# Antibody Fv Variants Against a GntR Family Transcriptional Regulator

The target is a GntR family transcriptional regulator: MNTQLSIDLSSPIPPFEQIRSQLASMISIGALSPGARLSPVRALAADLGVATGTVARAYKELEAAGLVESRRRSGTVVRASSSNSTSSAAAQREVSEAIEELLLSSRRAGFGSETILALLRARLQQEKWQ

The starting binder's heavy chain (HC) and light chain (LC), each numbered sequentially: VH: QVQLQQSGPRLVRPSQTLSLTCAISGDSISKRTYAWSWIRQSPSRGLEWLGRTWYSDGSFNDYAVSVKSRITVNPDTSRNQFTLQLNSVTPEDTALYYCARSDAEYDHFYFDYWGQGTLVTVSS VL: QSALTQPASVSGSPGQSITISCTGTSSDNVVIDDVSWYQQHPDKAPKVLLYDVSKRPSGVSSRFSGSKSGNTASLTISGLQAEDQADYHCSSFTEEGLDVFGGGTKLTVL

Backbone model:
Amino acid sequence: MNTQLSIDLSSPIPPFEQIRSQLASMISIGALSPGARLSPVRALAADLGVATGTVARAYKELEAAGLVESRRRSGTVVRASSSNSTSSAAAQREVSEAIEELLLSSRRAGFGSETILALLRARLQQEKWQ
Amino acid sequence: QVQLQQSGPRLVRPSQTLSLTCAISGDSISKRTYAWSWIRQSPSRGLEWLGRTWYSDGSFNDYAVSVKSRITVNPDTSRNQFTLQLNSVTPEDTALYYCARSDAEYDHFYFDYWGQGTLVTVSS
Amino acid sequence: QSALTQPASVSGSPGQSITISCTGTSSDNVVIDDVSWYQQHPDKAPKVLLYDVSKRPSGVSSRFSGSKSGNTASLTISGLQAEDQADYHCSSFTEEGLDVFGGGTKLTVL
């Protein structure tokens, strides 16, 4: 699994949102597990070539969304309750594996990302997924 | 053409609350890429950033450690303005107060638009 | 006091180059890599000259340049002119993302 962030400064999406959304996605799929420590703001800003205020804002928005928390000696860590509280690590791994199987099958079928998303959206609506 | 227009009383008694307003024209306080700050200036301390507000899924604030226990910065999206409240003032709070914008859209974290300044005297 | 230390004053003659320093203190976790510089004439609000240490916003003269070394950022004004007489402020962020300003430097053009 790739945990490296990527920033596109030519994108219409602001850099702080690119950081926030990528970290939120990594948390939701388990690439950053509960208790995992995020890089210090200064270190990540240096690695990405962005201002420290950009990273600090992204972290504050993640904390407000309940995905991470500041701990006195541990810095910013992924919260244990960031996924729905009924999910286990094993269940999360099973979902991740199913997603990888979906992507592999979609590539063989020649599906682009828009087609994959459309298929998932339609099935969720059909199932009345709650 | 962004403009920041300040208003508020210029004389405040010690122990009272200093309240200032910054009205925004030519732009919107609710744009997620902007942050809106209060900054003051005195001969003894130079420029001092006090705090800011910005919008996302709700309002956010950061406050300088030196004033965190006494300060509130509130947005008012309906009037397109934001306010400073600084409680329990002393003569050391006498300063020229500015409001200012910063824009994070292009990773630019400097204050690009400033209000005209309001000299507030706290007289004992 | 200030997390960013500037000299109180500097002076130079027209045509010279001068440099104003801005040094972070280790006790305040100030990030010198994010330094901005502002020029302030009497009775006016500050105006940005540089951000991100050395980047110039559109419309700022190339006579203003910036650099850093270690925990010190520097503003250099080349070809000094009478209208450069002003106060100069550096600013940056703490590691927690809070803004800080230096104490300011008064530039006198002799």

Every structure and binding outcome here is a prediction from a modeled interface, not a measurement.

## Design 1

Q: Would the binder bind better or worse after mutating HC tyrosine 106 to arginine and LC glutamate 95 to aspartate?

A: Better, by prediction. The starting design cannot be placed reliably on the target, so there are no earlier contacts to compare. LC Asp95 now forms a salt bridge with target Arg42, while HC Arg106 finds no consistent partner. The shorter acid may position its charge well, but neither mutation is tested alone. Both carry forward into the reference, the best design so far.

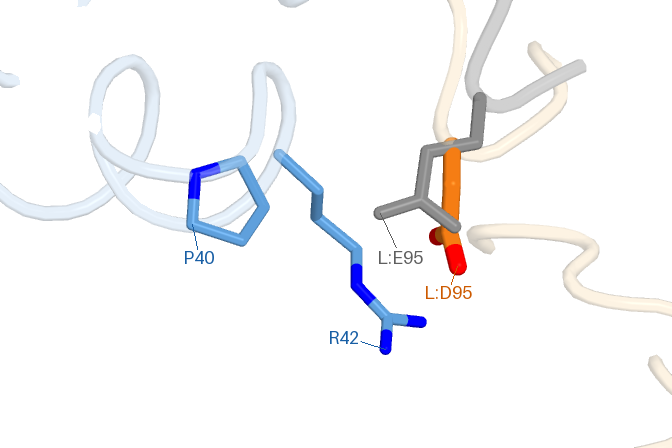
LC glutamate 95 to aspartate beside target Pro40 and Arg42, with the old side chain gray, the new one orange and target residues blue. These views use one predicted model apiece and draw its polar contacts as dashes; the text follows the consensus of the predictions, so the two can differ.

## Design 2

Q: Could HC tyrosine 34 to glutamate and HC tryptophan 54 to aspartate give the binder a tighter hold?

A: No, the predicted hold is far looser. In the reference, HC Tyr34 grazes target Arg57, while HC Trp54 lies against target Arg57 and Lys60 and hydrogen-bonds to Glu61. The variant has no dependable pose. Acids might seem suited to those basic residues, but aspartate gives up the broad ring and may repel target Glu61. Neither mutation is kept.

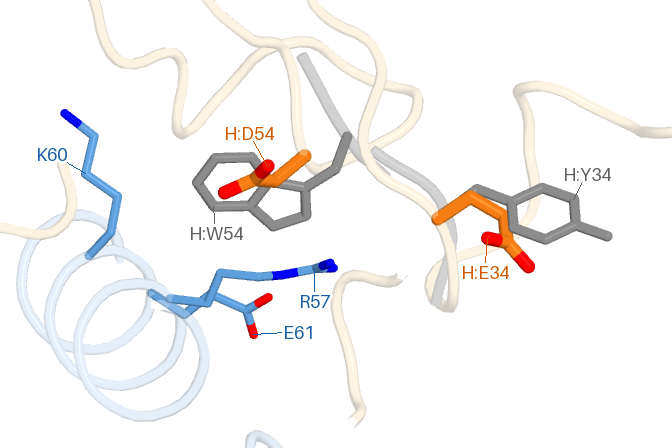
HC tryptophan 54 to aspartate and tyrosine 34 to glutamate, laid onto the earlier pose, with target Arg57, Lys60 and Glu61.

## Design 3

Q: If we mutate HC glycine 58 to isoleucine, does binding suffer?

A: Yes, predicted binding suffers badly. HC Gly58 has no lasting contact with the target, so lost contacts do not explain why the pose becomes uncertain. Perhaps this part of CDR-H2 needs glycine's backbone freedom, or lacks room for a branched side chain. Glycine stays.

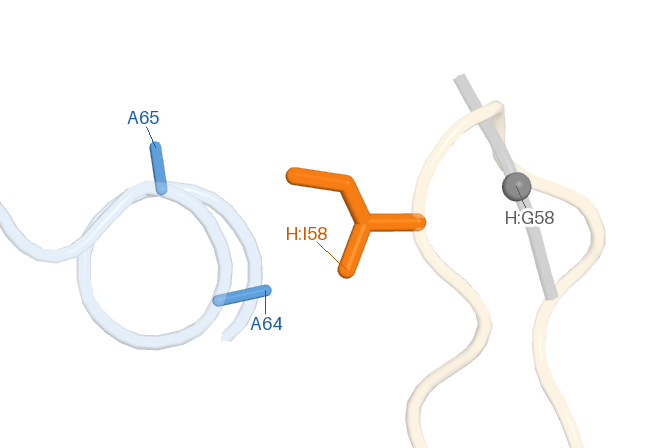
HC glycine 58 to isoleucine, with target Ala64 and Ala65.

## Design 4

Q: What do you think: does LC glutamate 96 to tryptophan leave the target more firmly bound than the reference does?

A: No, less firmly, according to the model. LC Glu96 only brushes target Ala56, and with tryptophan no clear binding arrangement emerges. The large ring may be hard to accommodate, though so faint a contact explains little. The reference stands.

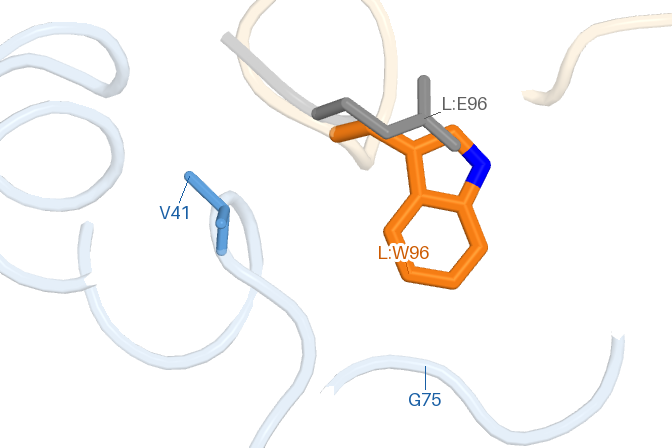
LC glutamate 96 to tryptophan, with target Val41 and Gly75.

## Design 5

Q: Does the variant with HC phenylalanine 60 to tyrosine and LC valine 31 to aspartate bind less well than the reference?

A: Yes, it is predicted to bind far less well. HC Phe60 rests against target Glu61 and Ala64, and LC Val31 against target Arg42, but the variant cannot be positioned with confidence. Both mutations put polar groups into nonpolar side-chain packing, where shedding water may be costly. This design cannot apportion the blame, and both are dropped.

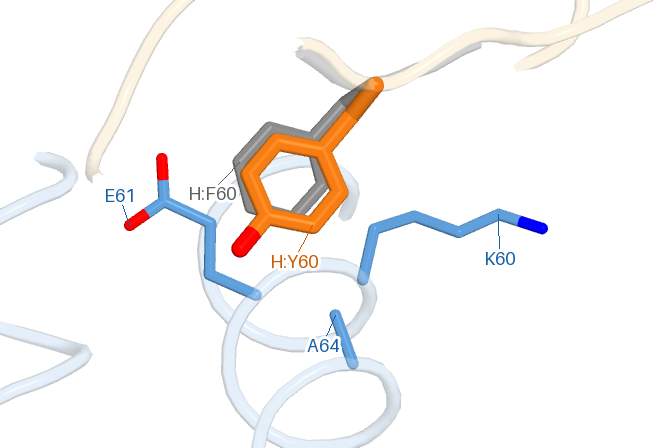
HC phenylalanine 60 to tyrosine, with target Lys60, Glu61 and Ala64.

## Design 6

Q: Relative to the reference, does HC alanine 104 to arginine make a tighter or a looser binder?

A: A much looser one, as computed. HC Ala104, in CDR-H3, sits against target Phe16, and arginine leaves the pose unresolved. A positive charge probably suits neither that hydrophobic contact nor nearby target Arg57. The mutation is discarded.

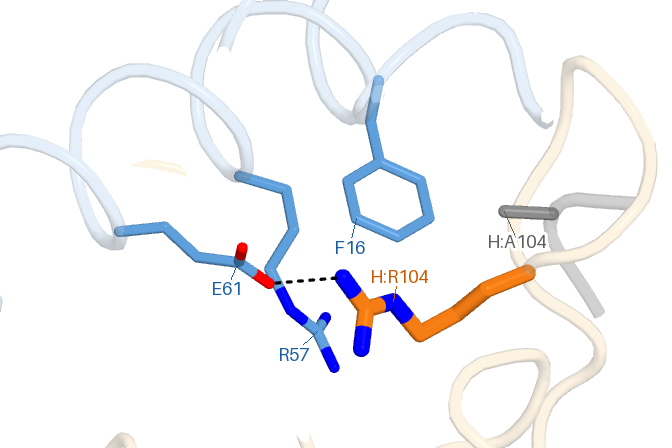
HC alanine 104 to arginine, with target Phe16, Arg57 and Glu61.

## Design 7

Q: Would binding be better or worse after HC serine 56 to asparagine and LC phenylalanine 93 to tyrosine?

A: Worse, the prediction suggests. In the reference, HC Ser56 hydrogen-bonds to target Glu61 and LC Phe93 leans on target Thr52. The variant yields no trustworthy pose. Both side chains grow, which might misalign the hydrogen bond or crowd the packing, but their effects cannot be separated. Neither carries forward.

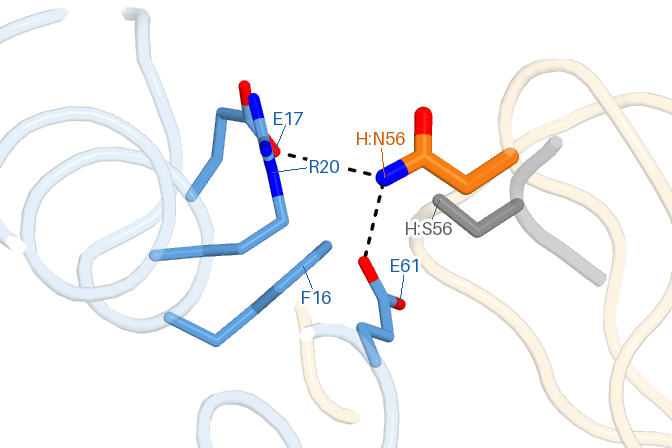
HC serine 56 to asparagine, with target Phe16, Glu17, Arg20 and Glu61.

## Design 8

Q: Could LC aspartate 34 to serine tighten the binder's hold?

A: Yes, the modeled hold is tighter. LC Asp34, in CDR-L1, touches target Thr52 and hydrogen-bonds to its backbone and side chain, whereas serine merely skims target Ala51. Elsewhere, LC Phe93 gains packing against target Ala51 and Gly53, and HC Asp107 trades its packing on target Ala51 for Pro15. A small neutral residue may let the neighboring loops settle, outweighing the lost hydrogen bonds. This becomes the reference.

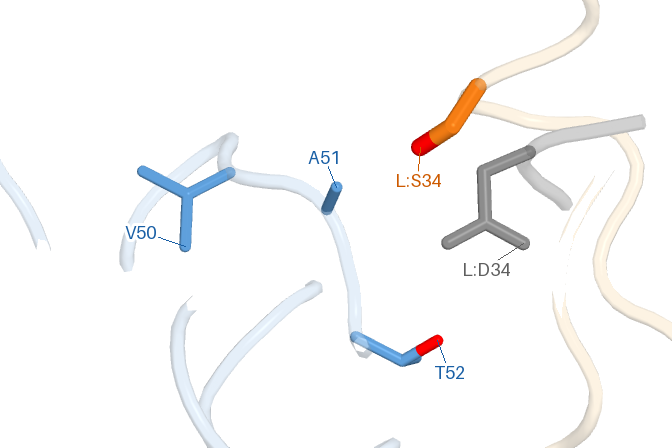
LC aspartate 34 to serine, with target Val50, Ala51 and Thr52.

## Design 9

Q: If HC phenylalanine 60 to tyrosine is made alone, does binding suffer?

A: Yes, binding is expected to suffer greatly. HC Phe60 now covers Lys60, Glu61 and Ala64 on a target helix, and one added hydroxyl is enough to make the pose unreliable. That hydroxyl may lack room or a hydrogen-bond partner. This could account for Design 5, although it does not clear the LC mutation there. Phenylalanine stays.

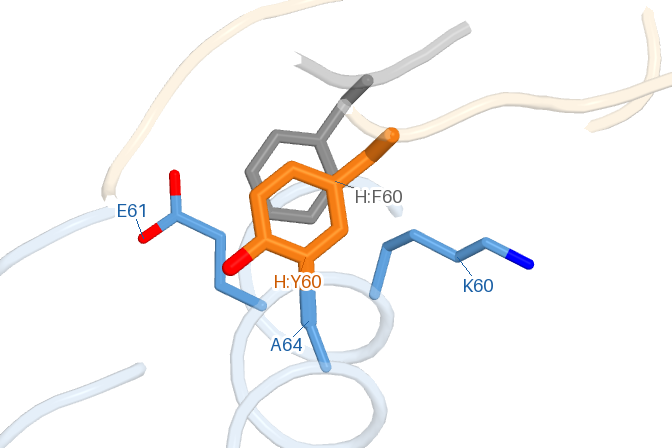
HC phenylalanine 60 to tyrosine, with target Lys60, Glu61 and Ala64.

## Design 10

Q: Would you expect HC alanine 104 to phenylalanine to leave the target more firmly bound?

A: Yes, more firmly, in the prediction. Where alanine reaches only target Phe16, phenylalanine also lies against target Arg57, although HC Asp107 loses its contact with target Pro15. Set beside Design 6, this suggests that the site has room for bulk and prefers an uncharged ring to a long cation. HC Phe104 joins the reference.

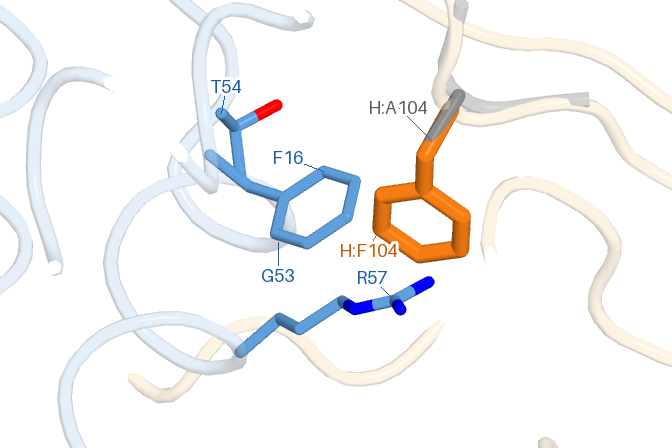
HC alanine 104 to phenylalanine, with target Phe16, Gly53, Thr54 and Arg57.

## Design 11

Q: Does the HC tryptophan 54 to glycine variant bind less well than the reference?

A: Yes, less well, as modeled. Glycine replaces neither the packing against target Arg57 and Lys60 nor the hydrogen bond to Glu61. HC Phe60 shifts from target Glu61 and Ala64 to Arg57, HC Asp62 gains packing against target Lys60, and LC Phe93 leaves target Ala51. The tryptophan seems to hold its neighbors in register as well as making contacts, and it is retained.

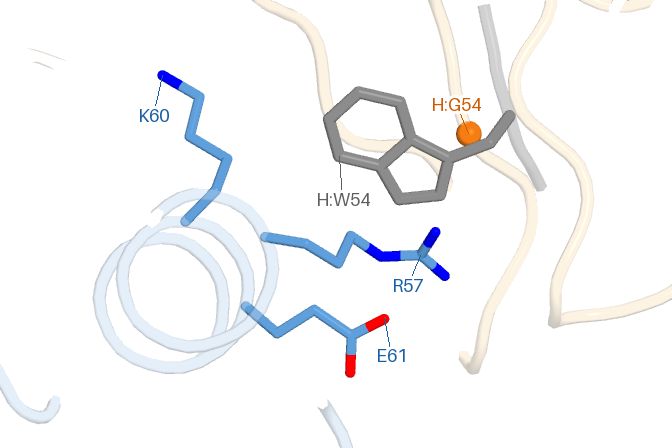
HC tryptophan 54 to glycine, with target Arg57, Lys60 and Glu61.

## Design 12

Q: With HC phenylalanine 109 to leucine and LC phenylalanine 93 to asparagine, is the binder tighter or looser than the reference?

A: Tighter, by computation. HC Phe109 touches target Gly53, while leucine reaches both Gly53 and Ala51. At LC position 93, packing against target Ala51 gives way to a hydrogen bond with the Gly53 backbone. Smaller side chains may fit these small target residues more closely, though neither mutation can be credited alone. Both enter the reference.

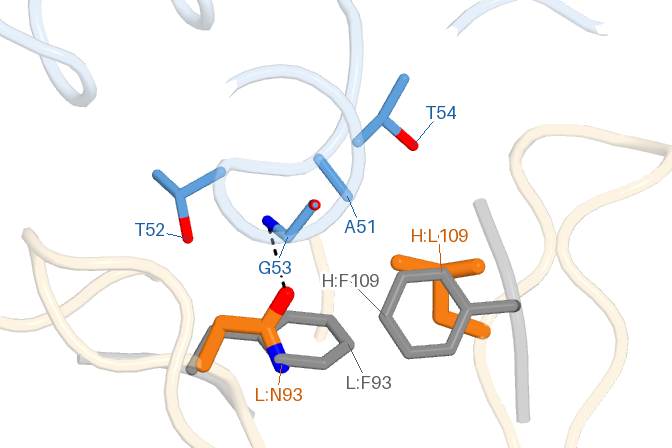
HC phenylalanine 109 to leucine and LC phenylalanine 93 to asparagine, with target Ala51, Thr52, Gly53 and Thr54.

## Design 13

Q: If we mutate HC phenylalanine 104 to tyrosine and HC leucine 109 to tryptophan, does binding suffer?

A: Yes, predicted binding falls sharply. HC Phe104 nestles among target Phe16, Thr54 and Arg57, and HC Leu109 against target Ala51 and Gly53. The variant has no convincing placement. Either the hydroxyl or the bulky indole might overfill a close fit, and neither is kept.

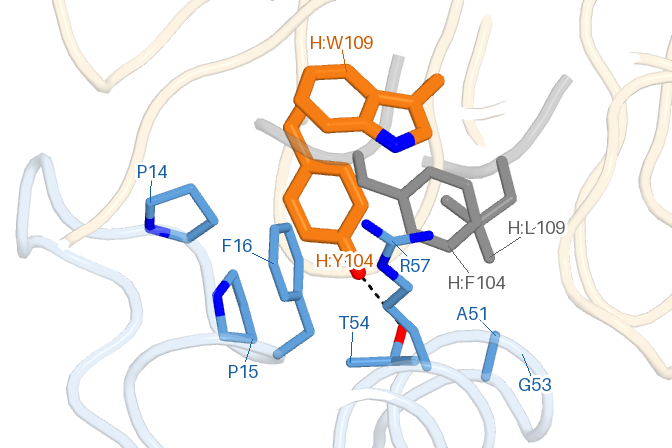
HC phenylalanine 104 to tyrosine and leucine 109 to tryptophan, with target residues including Phe16, Ala51, Gly53, Thr54 and Arg57.

## Design 14

Q: Could HC arginine 32 to tyrosine and LC threonine 94 to glutamine give a tighter hold?

A: No, the computed hold is looser. HC Arg32 forms salt bridges with target Glu17 and Glu61, despite lying near the like charges of target Arg20 and Arg57. Tyrosine loses both bridges but keeps the packing against target Phe16 and the backbone hydrogen bond to Arg57. It also reaches target Pro14, as HC Thr33 now does.

LC position 94 keeps its backbone hydrogen bond to target Thr52, while LC Asp95 loses packing against target Arg42. The missing salt bridges are a plausible cause, but the mutations are not tested separately. The reference is unchanged.

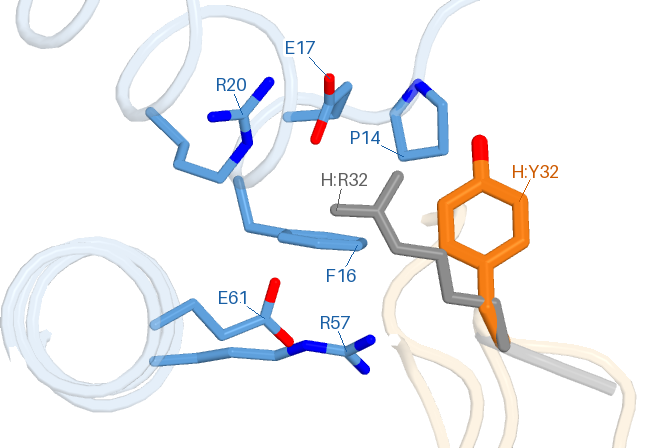
HC arginine 32 to tyrosine, with target Pro14, Phe16, Glu17, Arg20, Arg57 and Glu61.

## What the predictions favor

Design 12 is the best overall, predicted to bind far better than the start. It carries HC Phe104, Arg106 and Leu109, with LC Ser34, Asn93 and Asp95.

Its sequence: VH: QVQLQQSGPRLVRPSQTLSLTCAISGDSISKRTYAWSWIRQSPSRGLEWLGRTWYSDGSFNDYAVSVKSRITVNPDTSRNQFTLQLNSVTPEDTALYYCARSDFERDHLYFDYWGQGTLVTVSS VL: QSALTQPASVSGSPGQSITISCTGTSSDNVVIDSVSWYQQHPDKAPKVLLYDVSKRPSGVSSRFSGSKSGNTASLTISGLQAEDQADYHCSSNTDEGLDVFGGGTKLTVL

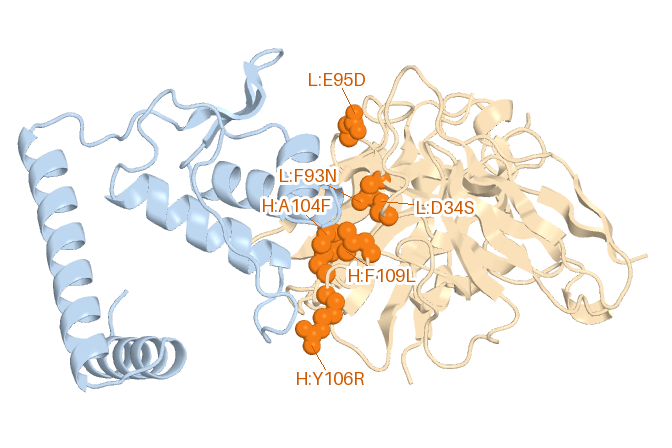
The final complex, with the target pale blue, the binder pale orange and side chains that differ from the start as orange spheres.

Along the target helix from Arg57 to Ala64, the predictions favor aromatic packing from HC Trp54 and Phe60, with a small hydrogen-bonding residue, HC Ser56, at target Glu61. Beside target Phe16 they favor a nonpolar ring at HC 104 and a positive charge at HC 32 that pairs with target Glu17 and Glu61.

Around target Ala51 to Thr54, the preferred design uses modest side chains: leucine at HC 109, serine at LC 34, and hydrogen bonds from HC Asp107 and LC Asn93. Target Arg42 is met by a short acid, LC Asp95, and nonpolar LC Val31.

The predictions argue against tyrosine at HC 60, arginine at HC 104, isoleucine at HC 58, tryptophan at LC 96 and removing the ring at HC 54. Less certainly, because the evidence comes from paired mutations, they discourage enlarging HC Phe104 and Leu109 or giving up the charge of HC Arg32.